User: The target is an RNA polymerase sigma-70 region 2 domain-containing protein from Eubacteriales.

Target sequence: MLAFYLSLIDSPEARTKFENIYYSYRSVMFHSANQVLHNAHDAEDIVADSFLAVINILDAIDSTDEDKHGI

Starting nanobody, numbered sequentially: QVQLVESGGGLVQPGGSLRLSCAASGSIFSVRFSGWYRQAPGKQRELVAHIRSSGSTNYADSVKGRFTISRDNAKNTVYLQMNSLKPEDTAVYYCNEMGIVSLEDLGDLPGFLVSWGQGTQVTVSS

Predicted complex (target, then binder):
């Protein structure tokens, strides 16, 4: 999965940020979602949806510049 | 911090309808999943319906065809339309949301939050 996410990111700086986020949060995201869902497949879907949202956030920051701060 | 506030519960006759709302306030986050759960006295909390950020929905078998989950992102509100209500639907209904908090709320790193509402009572009785 990490290689797939990285393939969606063009900027080396954004790739490095994403890797740090991925390793820092993947296990916590899965555990938190699965405690609600009690379904590993559904929990993995939420984790995937969340990391795709992170990629969009990182792309928005890179494409707008350092002085603009979106969500 | 995200706060979820449920509303729309109450007493209704069998065959009736109710619409539950769950409004999110506080730090607004990018919602990845919204769901409704219910818990009847003496029973475990059970899934009623989910909606993903893609719009994909999933329902418990016991409510399919009668309940509809939807989300209005402009209002940060998720809804549960409950039709053809039965006494077996009597429970406390809880909303749940999971999502990404903006980078500004957590500095340079995004956060992942799981939030629950306080519950709203639905009673279906003659």
């Amino acid at each position: 999965m990490l290689a797939f996410y990285l393939s969606l990111i063009d900027s080396p700086e954004a790739r490095t940020k994403f890797e740090n986020i991925y390793y820092s949060y993947r296990s916590v995201m899965f555990h938190s979602a699965n405690q609600v869902l009690h379904n590993a497949h559904d929990a993995e879907d939420i984790v995937a949806d969340s990391f795709l949202a992170v990629i969009n956030i990182l792309d928005a920051i890179d494409s707008t510049d350092e002085d603009k701060h979106g969500i | 911090q995200v706060q979820l506030v449920e509303s729309g519960g109450g007493l209704v006759q069998p065959g009736g309808s109710l619409r539950l709302s769950c409004a999110a306030s506080g730090s607004i986050f990018s919602v990845r999943f919204s769901g409704w759960y219910r818990q009847a006295p003496g029973k475990q909390r059970e899934l009623v319906a989910h909606i993903r950020s893609s719009g994909s929905t999933n329902y418990a078998d016991s409510v399919k065809g009668r309940f509809t989950i939807s989300r209005d992102n402009a209002k940060n509100t998720v809804y549960l339309q409950m039709n053809s209500l039965k006494p077996e639907d009597t429970a406390v209904y809880y909303c749940n949301e999971m999502g990404i908090v903006s980078l500004e709320d957590l500095g340079d790193l995004p956060g992942f939050l799981v939030s629950w509402g306080q519950g709203t009572q639905v009673t279906v009785s003659s």

Every structure and outcome here is predicted by computation, not measured.

Would you expect R32E+R52K+F112G to loosen the nanobody's hold? Its R32 has no steady contact, R52 forms salt bridges with target D45 and D49, and F112 rests against target M29, S32 and I46.

Model: Yes, the predicted hold loosens, and no reliable pose emerges. Losing the aromatic ring is a plausible cause, but the three mutations cannot be separated.

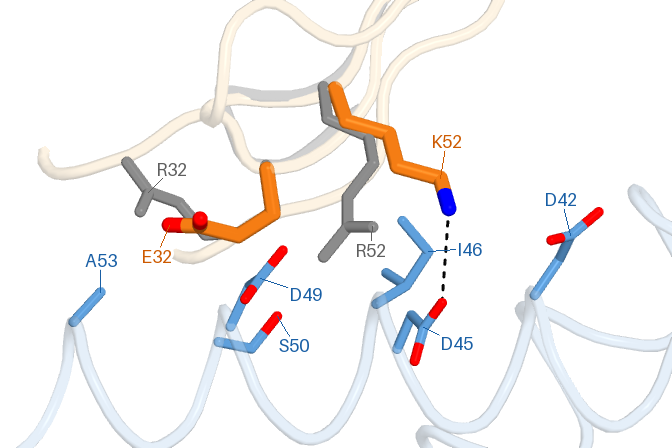
R32E and R52K near target D45 and D49, with old side chains gray, new ones orange and target residues blue. Here and below, any dashes link polar atoms that lie close in one sampled model; the text follows the consensus of the predictions, so the two can differ.

User: Is S30R deleterious to binding? Binder S30 makes no lasting contact.

Model: No, it is predicted to be neutral. The arginine only grazes target I57, probably too little to matter. The starting design remains the template, the best so far, on which each candidate is built.

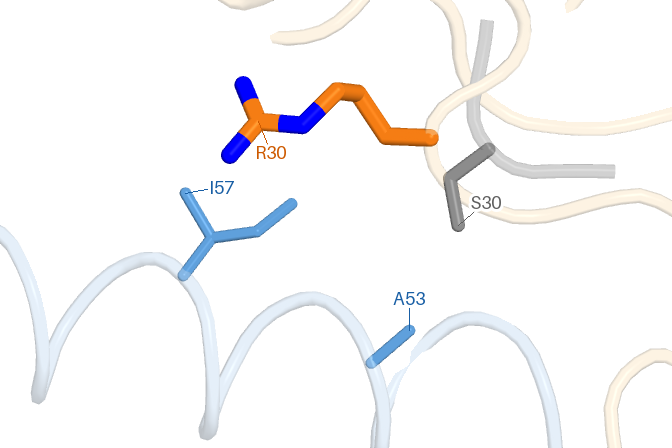
S30R with target A53 and I57.

User: Does S53E+S102T+L109I favor binding or disfavor it? Binder S53 brushes target D49, S102 has no steady partner, and L109 leans on target Y25.

Model: Neither, the prediction suggests, so the template stays. None of the new residues holds a contact. Binder R32 replaces R52 in pairing with target D49, while binder R52 gains contact with target I46 and binder Y37 hydrogen-bonds to target V36's backbone. Gains and losses may cancel.

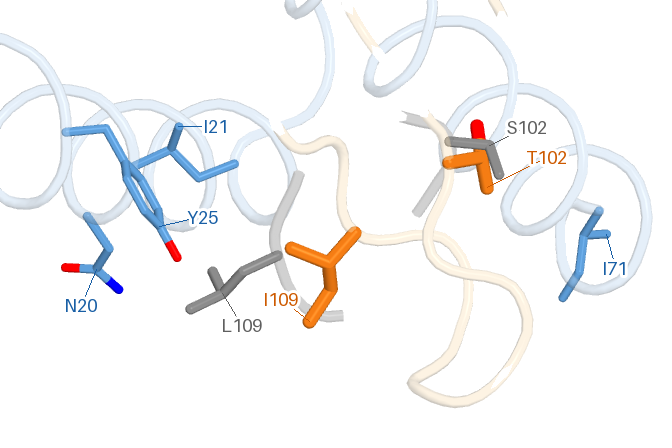
L109I and S102T with target I21 and Y25.

User: Does the M98D candidate hold on more tightly? M98, in CDR3, nestles among target A33, V36, L37 and I46.

Model: Seemingly not; its predicted grip is far looser, with no dependable pose. Aspartate probably loses the methionine's packing and brings a charge into a hydrophobic patch.

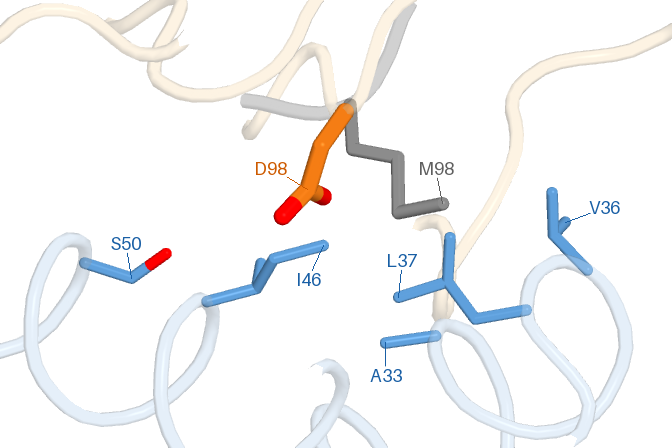
M98D laid onto the earlier design's pose, with target A33, V36, L37 and I46.

User: Does R32D+I100R+L109I help or hurt? Binder R32 lacks a steady contact, I100 touches target M29 and S50, and L109 touches target Y25.

Model: It hurts badly in the prediction, leaving the placement uncertain. L109I appeared in a neutral candidate, so suspicion falls on the others: arginine may crowd a partly nonpolar site, and aspartate may repel target D49.

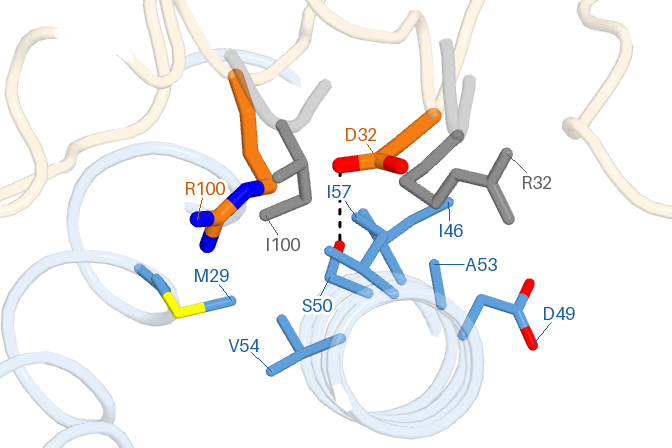
I100R and R32D with target M29, D49 and S50.

User: Would you expect F33E+R52E+L103V to loosen the hold? Binder F33 contacts target I46, R52 pairs with target D45 and D49, and L103 meets target I57.

Model: Yes, the modelled hold is far weaker, and no convincing complex forms. Two new glutamates facing an acidic stretch probably cause repulsion, though neither is tested alone.

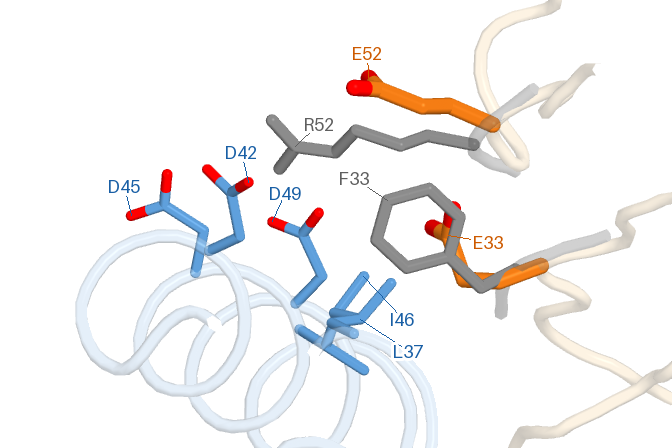
F33E and R52E with target D42, D45, I46 and D49.

User: Is R52K+S102L+P110V deleterious? Binder R52 bridges to target D45 and D49, S102 has no steady partner, and P110 sits against target I21.

Model: No, it is predicted to be advantageous and becomes the template. K52 pairs with target D42 and D45, and L102 reaches target I57. V110 keeps the I21 contact and adds a backbone hydrogen bond to target Y25, although binder L109 leaves that tyrosine. Replacing proline frees a backbone NH, which may help, but the credit belongs to the set.

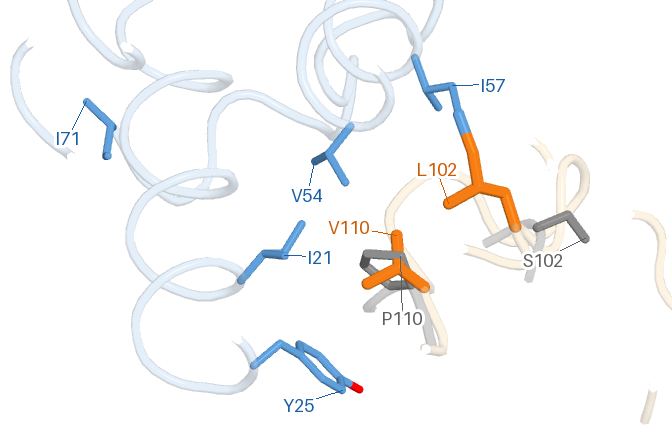
P110V and S102L with target I21, Y25 and I57.

User: Does S30G+S53E+F112I favor binding or disfavor it? Binder S30 now skims target I57, S53 hydrogen-bonds to target D49, and F112 covers target M29, S32 and I46.

Model: The prediction strongly disfavors it and gives no trustworthy pose. Both candidates that shrink F112 fare poorly, hinting that it needs bulk. Glutamate beside target D49 could also contribute, although an earlier candidate tolerated it.

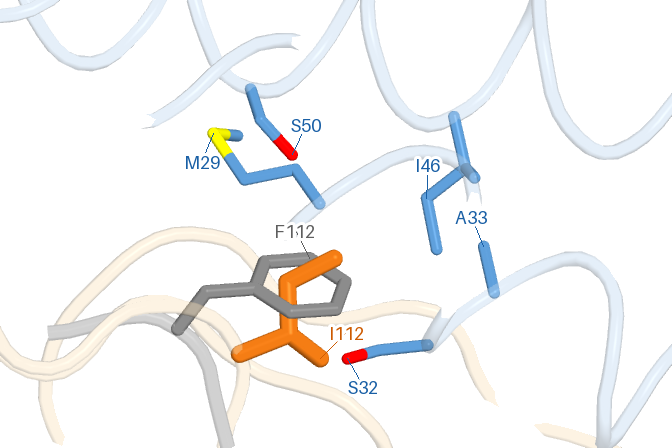
F112I with target M29, S32 and I46.

User: Does I100P+F112W hold on more tightly? Binder I100 lies against target S50 and V54, and F112 against target M29, S32 and I46.

Model: Seemingly yes; the predicted grip tightens, making this the template. P100 keeps the S50 contact, while W112 retains M29 and I46 and hydrogen-bonds to target S32. The pose shifts: binder E104 meets target I57, the backbones of L106 and G107 bond to target K17, and V110 leaves target I21. Tryptophan's broad ring and hydrogen-bond donor appear to suit the site, though proline may contribute by shaping the loop.

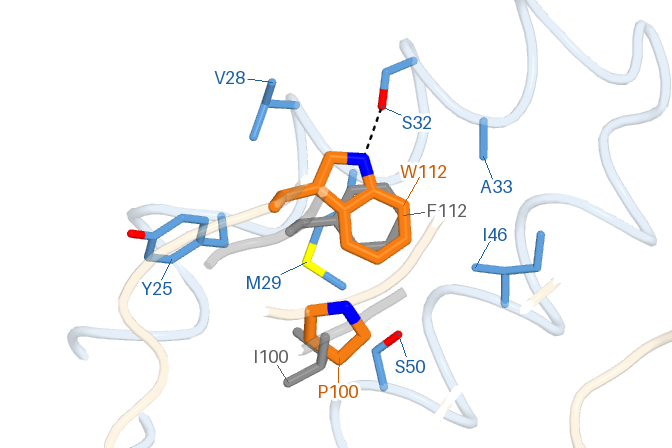
F112W and I100P with target M29, S32, I46 and S50.

User: Does N96H+D105T help or hurt? Binder N96 lightly touches target V36, and D105 grazes target I61.

Model: It hurts the predicted binding, so the template stands. H96 presses more fully against V36 and T105 still grazes I61; these contacts do not explain the decline.

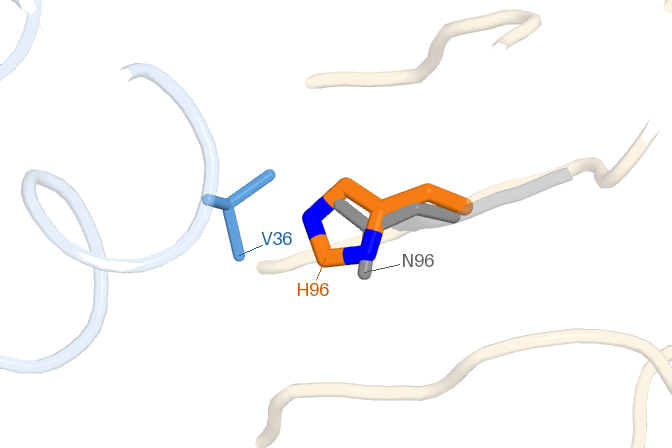
N96H with target V36.

User: Would you expect F33R to loosen the hold? F33, in CDR1, rests on target I46.

Model: Yes, the computed hold loosens. Arginine still reaches I46 but gains no salt bridge, so its charge probably sits unrewarded beside a nonpolar surface.

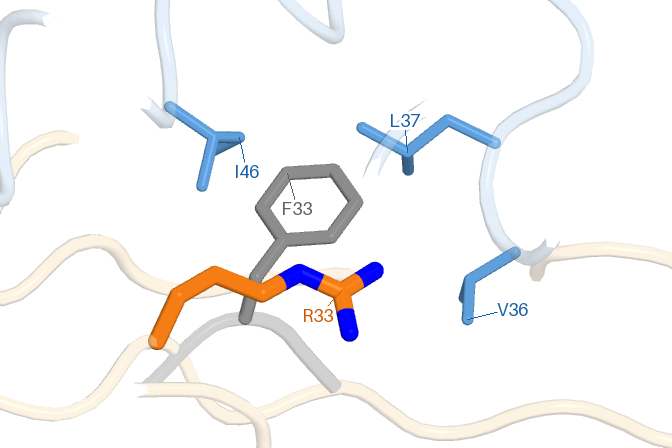
F33R with target V36, L37 and I46.

User: Is G107W+V110L+G111F deleterious? All three binder residues make backbone hydrogen bonds, G107 to target K17 and the others to target Y25.

Model: Yes, severely so in the prediction. W107 spreads over target K17, L58 and I61, and L110 keeps its bond while contacting target I21 and Y25. Binder S53 also bonds to target D49. However, the bonds at 107 and 111 vanish, as do packing contacts from binder E104, D108 and L109. The loop may need its glycines to fit.

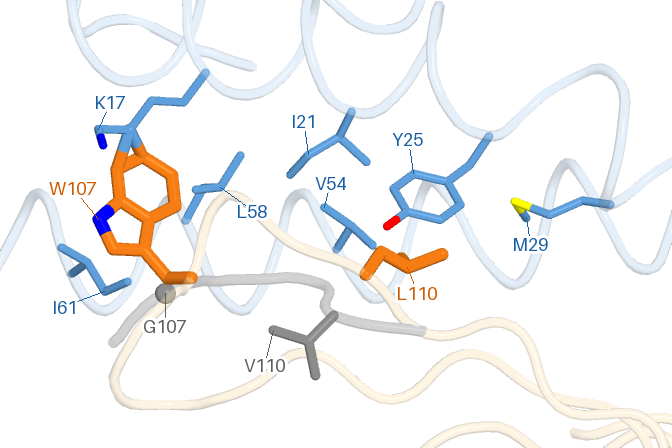
G107W and V110L, with the old binder laid onto the new pose, beside target K17, I21, Y25, L58 and I61.

User: Does F33L favor binding or disfavor it? The binder's phenylalanine contacts target I46.

Model: It favors predicted binding and is carried into the template. Leucine touches both target L37 and I46, suggesting that a smaller, branched hydrophobe fits between them better. Elsewhere, binder K52 gains a salt bridge to target D49, and L102 loses target I57.

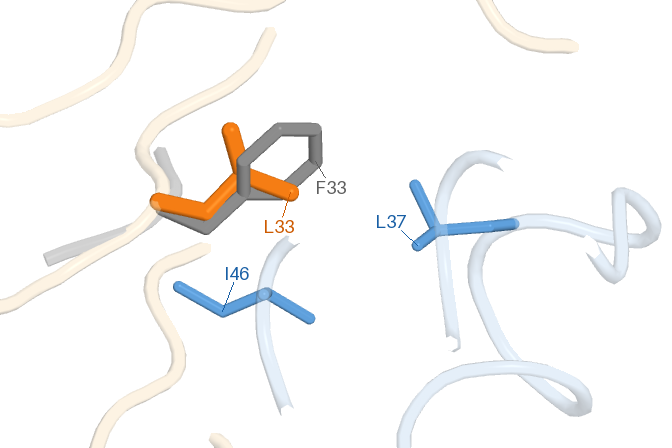
F33L with target L37 and I46.

User: Does the L109W candidate hold on more tightly? Binder L109 now sits among target I21, Y25 and V54.

Model: Seemingly not; its modelled grip loosens. Of those partners, tryptophan keeps only I21. Binder F29 picks up target I57, but L106 loses its backbone bond to target K17. The ring is probably too large and displaces the loop.

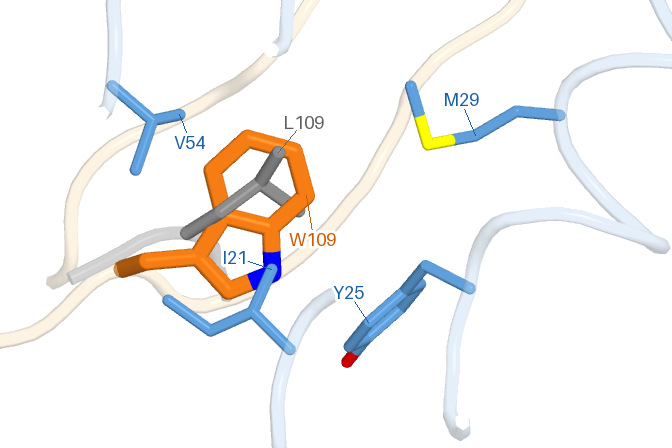
L109W with target I21, Y25 and V54.

User: Does H50K+L106S+L109I help or hurt? Binder H50 hydrogen-bonds to target D42, L106's backbone bonds to target K17, and L109 contacts target I21, Y25 and V54.

Model: It is predicted to hurt. K50 forms a salt bridge with D42, S106 keeps the backbone bond, and I109 adds target F51 and a backbone bond to Y25. Binder D108 does lose its packing against K17, but the contacts offer no clear explanation.

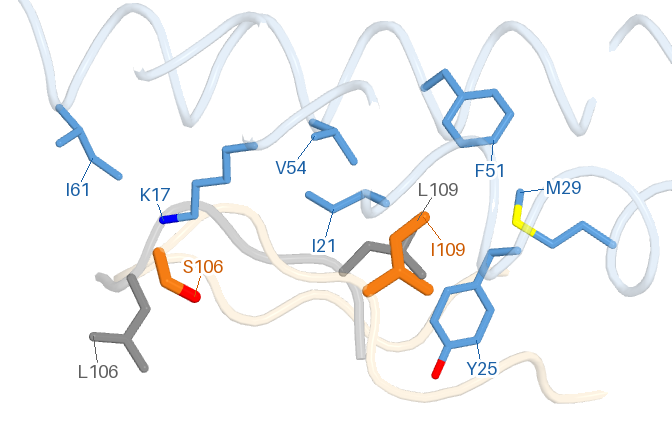
L109I and L106S with target K17, I21, Y25, F51 and V54.

User: Would you expect D108Y to loosen the hold? Binder D108 lies against target K17.

Model: Yes, the predicted hold weakens. Tyrosine leaves K17 and merely brushes target I21 and I57. Binder L102 regains I57, but L106's bond to K17 disappears. A small acidic residue probably helps hold the loop beside this lysine.

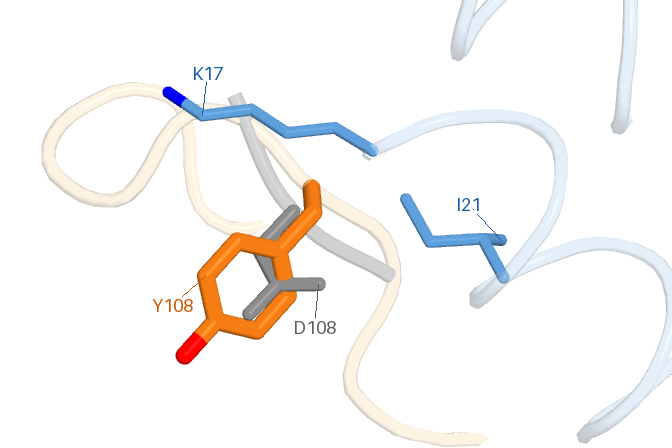
D108Y with target K17 and I21.

User: Is M98Y deleterious? Binder M98 still contacts target A33, V36, L37 and I46.

Model: Yes, predicted binding is far worse, without a credible pose. With aspartate also faring badly, this site appears to need a flexible, nonpolar side chain that fits where a rigid ring cannot.

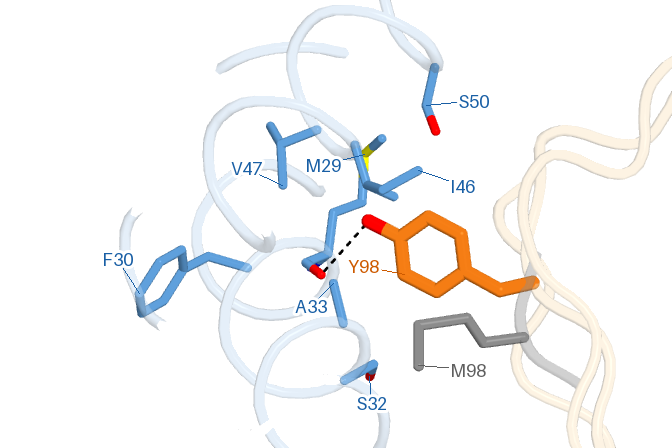
M98Y with target M29, A33 and I46.

User: Which design comes out best, and what does this target want?

Model: The best carries F33L+R52K+I100P+S102L+P110V+F112W. It is predicted to bind far better than the start, with a confidently modelled interface.

Final sequence: QVQLVESGGGLVQPGGSLRLSCAASGSIFSVRLSGWYRQAPGKQRELVAHIKSSGSTNYADSVKGRFTISRDNAKNTVYLQMNSLKPEDTAVYYCNEMGPVLLEDLGDLVGWLVSWGQGTQVTVSS

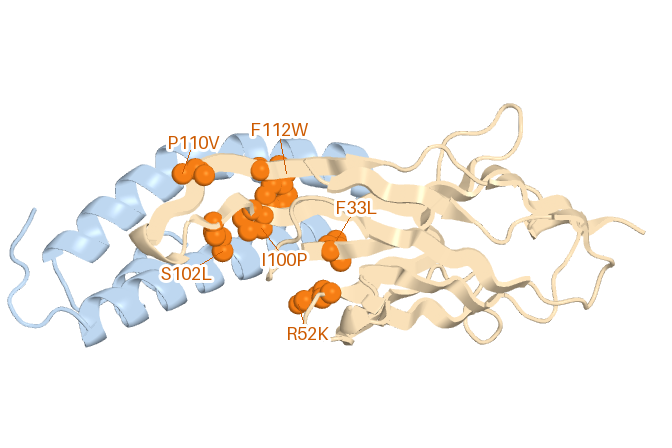
The whole final complex, with the target pale blue, the binder pale orange and side chains that differ from the start as orange spheres.

The predictions favor well-fitted hydrophobes over target A33, V36, L37 and I46: methionine at binder 98 and leucine at 33, with framework Y37 and W116 against V36. Binder 112 appears to want a large aromatic, with tryptophan covering target M29 and I46 and bonding to S32.

Target D42, D45 and D49 suit positive or hydrogen-bonding partners, here binder K52, H50 and N58. In CDR3, the predictions favor leucine at 109 against target I21, Y25 and V54, aspartate at 108 beside target K17, and a loop whose backbone can bond to K17 and Y25.

They disfavor charge at binder 33 or 98 and bulky rings at 98, 108 or 109. Less certainly, because these mutations come in groups, they argue against shrinking 112, enlarging the glycines at 107 and 111, or placing acids opposite the target's aspartates.